Client: A tryptophan sits at this site, near an acidic helix and a strand. How does my nanobody meet it? The target is a bacterial DUF5615 domain-containing protein: MIILLGENFPLRAYTKLRQEGFSLEHILLGQRGIPDTQIMTRLKREELLFLTQDEDFVEVAPDCKANIIWSQVSQSMPIDKRVEIWVNAVKEFVSKKWKEKFFEFYDDGKLHPIEVTKT

The starting nanobody is: QVQLQESGGGLVQAGGSLRLSCAASGSLSNANKAGWYRQAPGKQRELVAAIEFGVKPEYANSVKGRFTISRDNAANTVYLQMNSLKPEDTAVYYCNVKKLIKPTVEITYWGQGTQVTVSS

A model of the two together, with the target as the first chain:
Amino acid sequence: MIILLGENFPLRAYTKLRQEGFSLEHILLGQRGIPDTQIMTRLKREELLFLTQDEDFVEVAPDCKANIIWSQVSQSMPIDKRVEIWVNAVKEFVSKKWKEKFFEFYDDGKLHPIEVTKT
Amino acid sequence: QVQLQESGGGLVQAGGSLRLSCAASGSLSNANKAGWYRQAPGKQRELVAAIEFGVKPEYANSVKGRFTISRDNAANTVYLQMNSLKPEDTAVYYCNVKKLIKPTVEITYWGQGTQVTVSS
């Protein structure tokens, strides 16, 4: 499964995921200034895992083939601890077969399925 | 971070009362709506009661006058007071909370459900 990290994730998150056995081909870093619309188009067409901190990507979740995990980890937490939580959330997602495609998580890194609707 | 847990279900004789509680982790003050739904065996899940800040509570016709929904934001809890219970009220009861993250985008959080059984 391809893992795409959204914008504003540090390189350290990518590095830590590689240390956990994820290859470069399975992790795409979104920090190269790719327009959000291009990312959203990809999310609509591909079954991948997308890690994001940006609620704008949660908005498009109902239209997506991609799995989306939405980090709401506290930004006041030290970077090394935040990286650990993000990595653990990715590991939890890939360790199971989920019925759900959209999740949020907080400081404990546990995935909670969410139902997203447009009104 | 909203996580919901229902309690207060059980076995009760017809005409009896139960109070269901839906405890939330995190703040319900940001929630747009809260509600109780039920699903009887072989039936679709149906709305029982809903409450929205600043709006009069909504009830299914089958429970009007018998059930009361209420919300305590300080306790992060939504309640369903069920009086004059009937065998047809037998179902798994689920609470939900709806949080608006954009003007047109809503996240719904569901509880795991609590069984209510009304014996005749």

Consultant: Every structure and binding effect I describe is a computational prediction, not a measurement. Numbering runs sequentially along each chain, without an antibody scheme.

The binder's CDR3 loop makes most of the contacts. Its Ile101 and Ile107 rest against that tryptophan, Trp70, and its Lys102 forms a salt bridge with target Asp56. Binder Thr104, Glu106 and Thr108 pair backbone to backbone with target Thr119, Thr117 and Glu115. This is our initial running best, and each design builds on whichever holds that place.

Client: I need a binder at least as good as the running best. Does V105S with I107M clear that bar?

Consultant: No, it is predicted to fall far short. Binder Val105 lies against target Glu59, and binder Ile107 against target Trp70 and Ile114. The variant has no reliable pose. Losing branched, nonpolar packing may be the cause, but I cannot separate the changes.

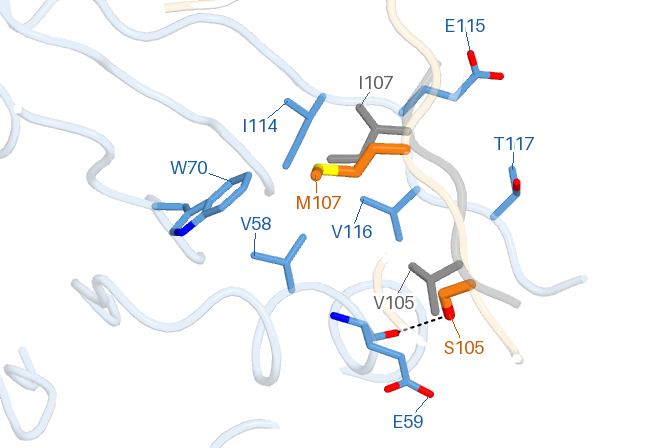
V105S and I107M near target Glu59, Trp70 and Ile114, with old side chains gray, new ones orange and target residues blue. Dashes in these pictures mark polar contacts in a single prediction; some don't hold up in repeat predictions, and the text doesn't count them.

Client: Could I101W with I107S boost binding?

Consultant: No, predicted binding drops sharply. Both binder isoleucines touch target Trp70, and without them no convincing complex emerges. Tryptophan may be too bulky, or serine too small and polar.

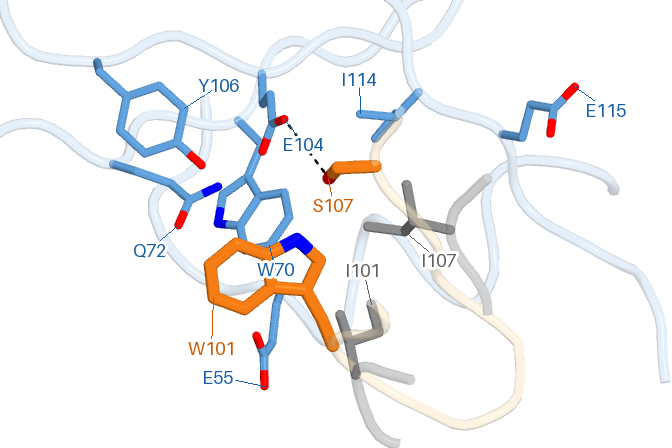
I101W and I107S near target Glu55, Trp70 and Ile114.

Client: Which binds more tightly, V105T with Y109F or the running best?

Consultant: The running best, by a wide predicted margin. Phenylalanine lacks the hydroxyl of binder Tyr109, which hydrogen-bonds to target Glu104, while threonine makes binder position 105 more polar. With the new pose uncertain, either could be responsible.

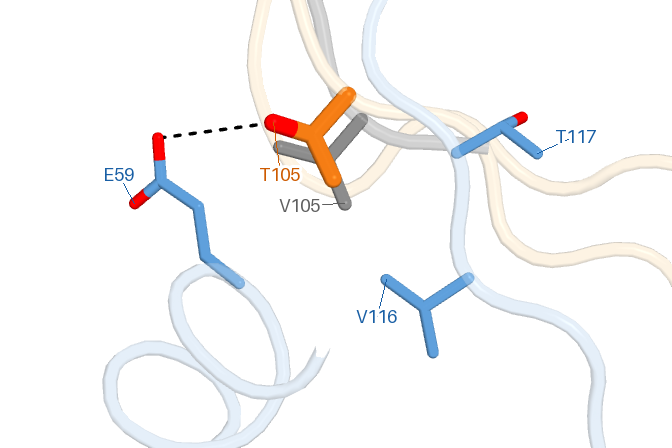
V105T beside target Glu59, Val116 and Thr117.

Client: Does I101E with V105W at least match the running best?

Consultant: No, it is computed to be far weaker, with no dependable placement. Glutamate brings negative charge to where binder Ile101 meets target Val58 and Trp70, close to the acidic helix. Tryptophan might also crowd target Glu59.

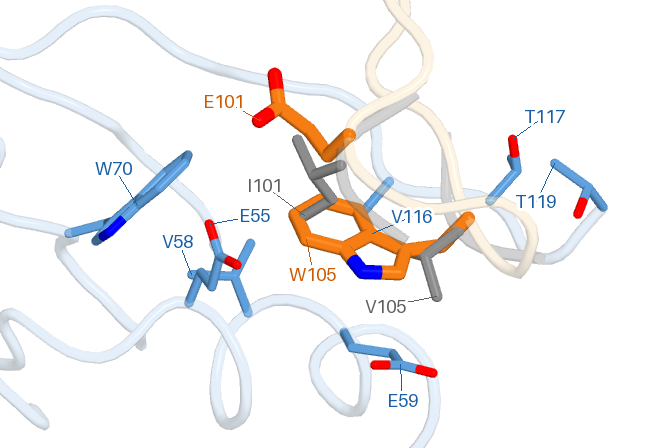
I101E and V105W among target Val58, Glu59 and Trp70.

Client: Could I107K alone strengthen binding?

Consultant: No, it is expected to weaken binding greatly. Binder Ile107 nestles against target Trp70 and Ile114, whereas the lysine variant finds no clear pose. This single change suggests that the nonpolar patch tolerates charge poorly.

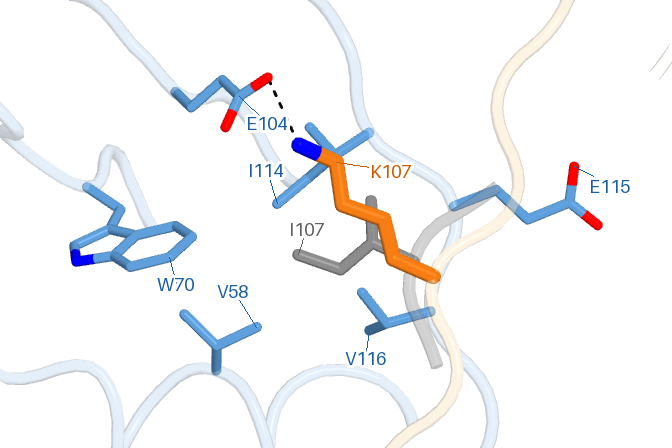
I107K near target Val58, Trp70 and Ile114.

Client: Compare P103G with the running best: which holds on more tightly?

Consultant: P103G is predicted to, so it becomes the running best. Proline and glycine both only graze target Thr119, but the neighbours shift. Binder Thr104 gains a hydrogen bond to target Glu59, and binder Val105 reaches target Val116 and Thr117, although binder Ile101 leaves target Val58. Glycine's flexible backbone plausibly lets the loop settle differently.

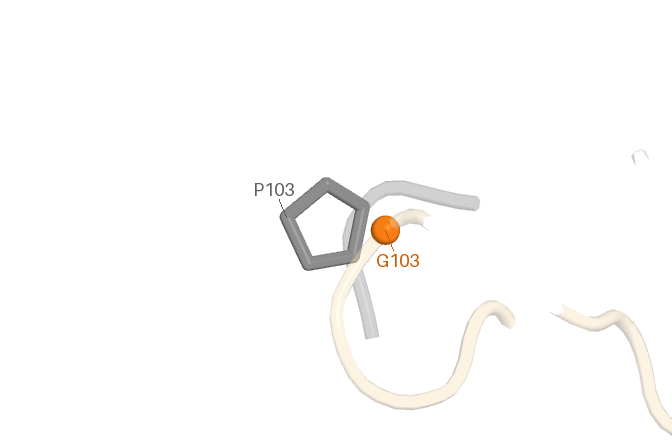
P103G in the binder, with no target residue close enough to draw.

Client: Does adding T104V and I107T meet the new standard?

Consultant: No, the prediction is far worse, with no trustworthy pose. Valine lacks the hydroxyl that binder Thr104 offers target Glu59. Threonine at binder position 107 brings polarity to target Val58, Trp70 and Ile114. Both could hurt.

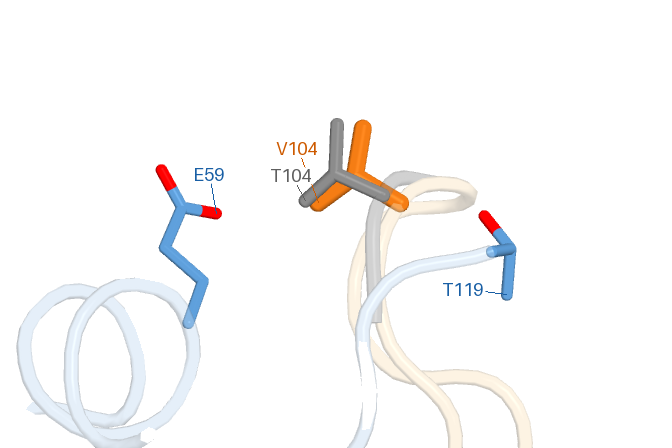
T104V beside target Glu59 and Thr119.

Client: Might I101F with I107L raise affinity?

Consultant: Yes, predicted affinity rises, and both changes carry forward. Binder Ile101 only brushes target Glu55 and Trp70, while phenylalanine lies against both and against Val58. Binder Leu107 keeps target Ile114 and trades Val58 and Trp70 for Val116. The ring may fill space the leucine vacates, though neither earns credit alone.

Elsewhere, binder Gln3 gains a hydrogen bond to target His112 and binder Lys102 a salt bridge to target Glu55, while binder Tyr109 loses its hydrogen bond to target Glu104.

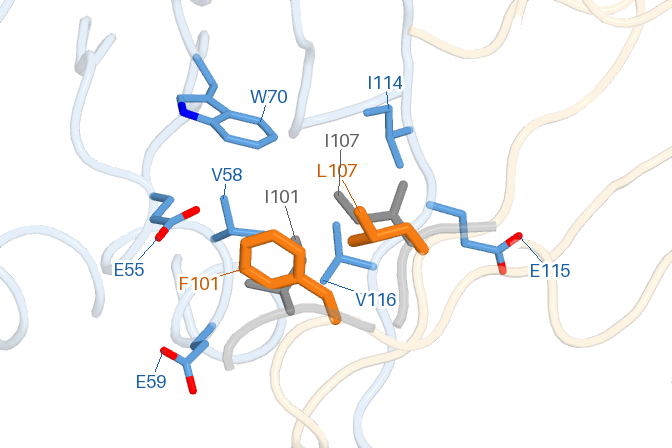
I101F and I107L among target Glu55, Val58, Trp70, Ile114 and Val116.

Client: Between L107E and the running best, which is tighter?

Consultant: The running best is modelled as much tighter. Binder Leu107 sits against target Ile114 and Val116, and the glutamate variant has no credible pose. Burying a carboxylate there probably strips away its water without offering a partner.

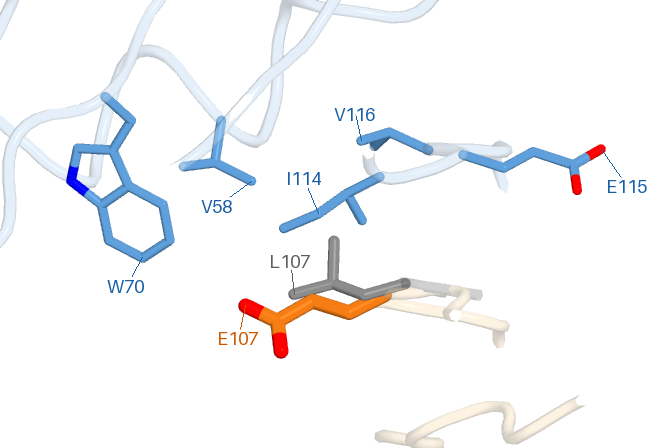
L107E laid onto the earlier design's pose, near target Trp70, Ile114 and Val116.

Client: Is L100P with V105L at least as good as the running best?

Consultant: No, it is predicted to fall short. Binder position 100 loses its faint touch on target Thr119, and binder Leu105 swaps target Thr117 for Lys118. Binder Tyr109 regains target Glu104, but target Glu59 loses its salt bridge and hydrogen bond with binder Lys102 and Thr104. Either change might displace the loop.

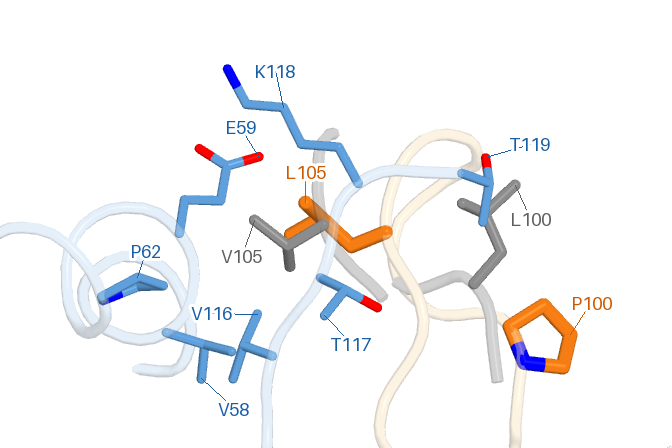
L100P and V105L near target Glu59, Val116, Lys118 and Thr119.

Client: Could F101Y with T104Y improve binding?

Consultant: No, computed binding falls steeply. Binder Tyr101 gains a hydrogen bond to target Glu55 but loses Trp70, while binder Tyr104 keeps threonine's hydrogen-bond partners. Binder Lys102 loses its salt bridge to target Glu55, so the new hydrogen bond may come at the expense of something more valuable.

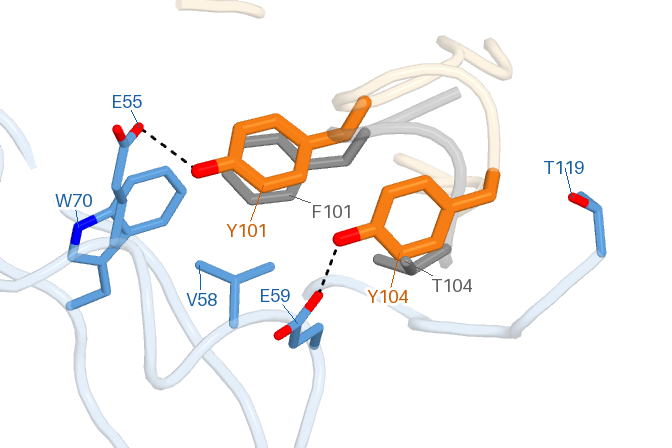
F101Y and T104Y near target Glu55, Glu59 and Trp70.

Client: Which grips better, V105T alone or the running best?

Consultant: The running best, the predictions say. Binder Val105 fits against target Glu59, Val116 and Thr117, whereas threonine merely skims them. The two side chains are similar in shape, so valine's nonpolar character appears to matter.

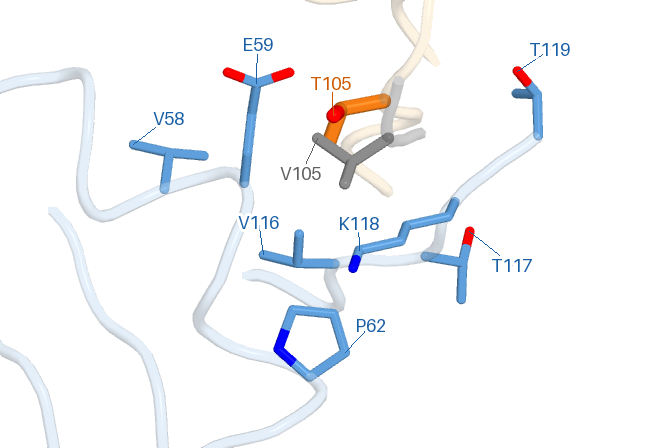
V105T among target Glu59, Pro62, Val116 and Thr117.

Client: Does T104I with L107I reach the level of the running best?

Consultant: No, it is expected to bind less well. Binder Ile104 keeps the backbone bonds to target Thr119 but cannot hydrogen-bond to Glu59 as threonine does. Binder Ile107 holds target Ile114 but loses Val116. Added packing elsewhere, on target Pro62 and Glu104, apparently does not compensate.

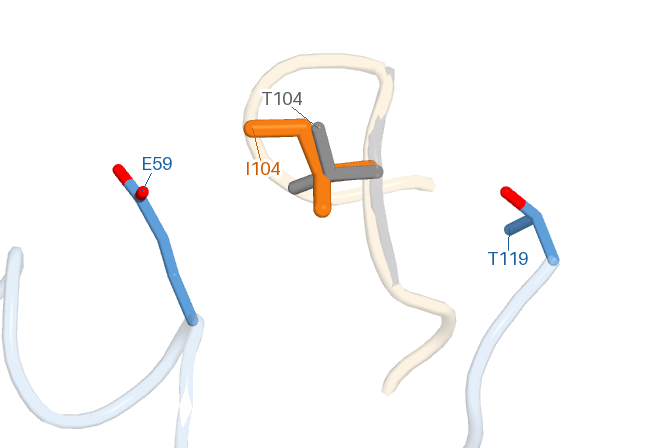
T104I beside target Glu59 and Thr119.

Client: Could L107A with T108R tighten binding?

Consultant: No, predicted binding is much weaker, and the pose is unresolved. Alanine is probably too short to replace leucine against target Ile114 and Val116. Arginine might also disturb the pairing of binder position 108 with target Glu115.

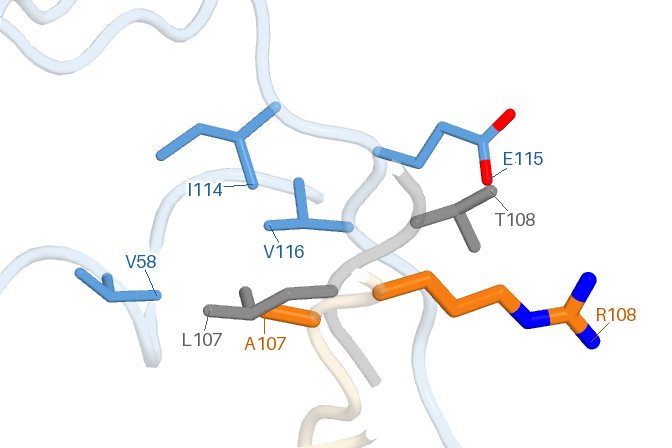
L107A and T108R near target Ile114, Glu115 and Val116.

Client: Set K102H with T104W against the running best: which binds more strongly?

Consultant: The running best, by a large computed margin. Binder Lys102 forms salt bridges with target Glu55, Asp56 and Glu59, which the shorter, mostly neutral histidine scarcely reaches. Binder Trp104 retains the backbone bonds but drops the hydrogen bond to target Glu59. Both losses may contribute.

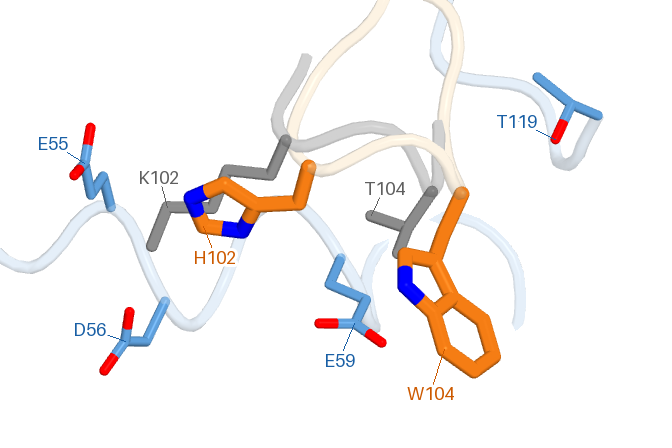
K102H and T104W near target Glu55, Asp56, Glu59 and Thr119.

Client: Does K102Y alone clear the bar?

Consultant: No, it is predicted to miss by a long way. Tyrosine still lies against target Glu55 and Glu59 and hydrogen-bonds to Asp56, but the salt bridges vanish. That points to positive charge as the important property here.

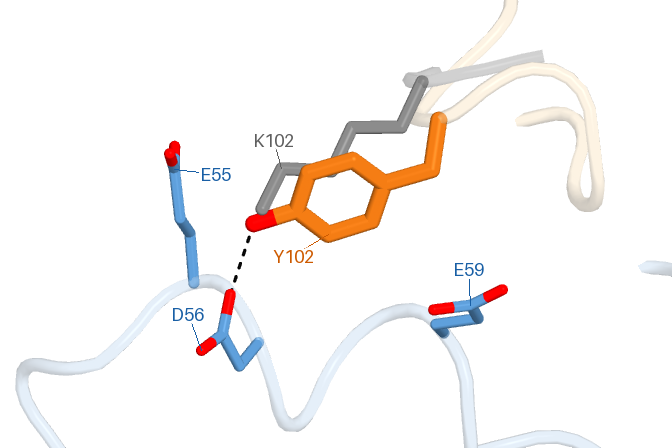
K102Y beside target Glu55, Asp56 and Glu59.

Client: Could K99F with K102R boost affinity?

Consultant: Yes, modelled affinity improves, making this the running best. Binder Arg102 keeps the salt bridges to target Glu55, Asp56 and Glu59, and its broad charged group may suit that cluster. Binder position 99 has no steady target contact before or after. Binder Val105 gains target Pro62, while binder Phe101 loses target Trp70. These contacts do not clearly explain the gain or show which change supplies it.

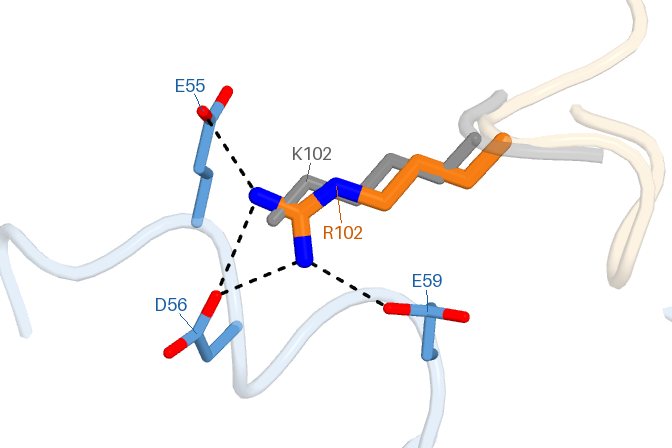
K102R beside target Glu55, Asp56 and Glu59.

Client: Which is tighter, L100F with R102Y or the running best?

Consultant: The running best is predicted to be far tighter. Binder Phe100 settles against target Thr119, which leucine only grazes, and binder Tyr102 hydrogen-bonds to target Glu55, but arginine's salt bridges are gone. As with K102Y, lost charge is the likely cause.

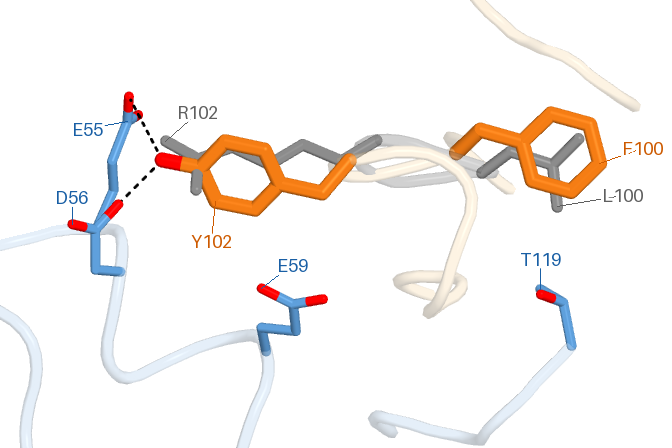
L100F and R102Y near target Glu55, Asp56, Glu59 and Thr119.

Client: Which design comes out best overall?

Consultant: The one carrying K99F, I101F, K102R, P103G and I107L. It is predicted to bind far better than the start, with a confidently modelled interface. Its sequence is: QVQLQESGGGLVQAGGSLRLSCAASGSLSNANKAGWYRQAPGKQRELVAAIEFGVKPEYANSVKGRFTISRDNAANTVYLQMNSLKPEDTAVYYCNVKFLFRGTVELTYWGQGTQVTVSS

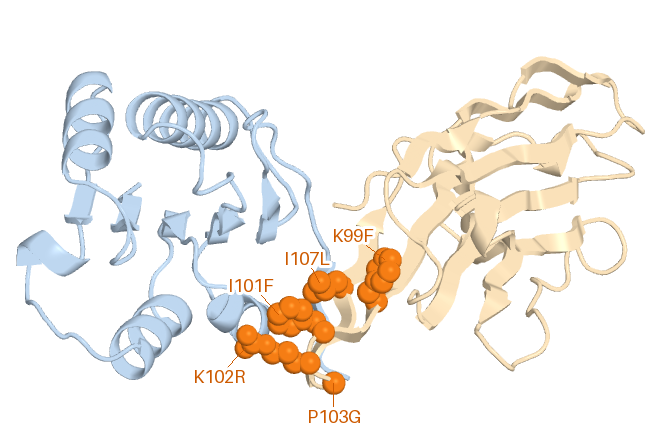
The whole final complex, with the target pale blue, the binder pale orange and side chains that differ from the start as orange spheres.

Client: So what does this target want from a binder?

Consultant: The predictions favor a positive side chain, arginine or lysine, at binder position 102, facing target Glu55, Asp56 and Glu59. They also favor nonpolar packing: binder Phe101 against target Val58 and its neighbours, together with binder Leu107 against target Ile114 and Val116, and binder Val105 between the helix and the strand. Glycine suits binder position 103, and threonine at 104 offers target Glu59 a hydrogen bond. The backbone at binder positions 104, 106 and 108 stays paired with target Thr119, Thr117 and Glu115.

In the binder, the predictions argue most clearly against losing the charge at 102, placing either charge at 107, or making 105 polar. Small residues at 107 and replacements for Thr104 also fare poorly, though they appear only alongside other changes.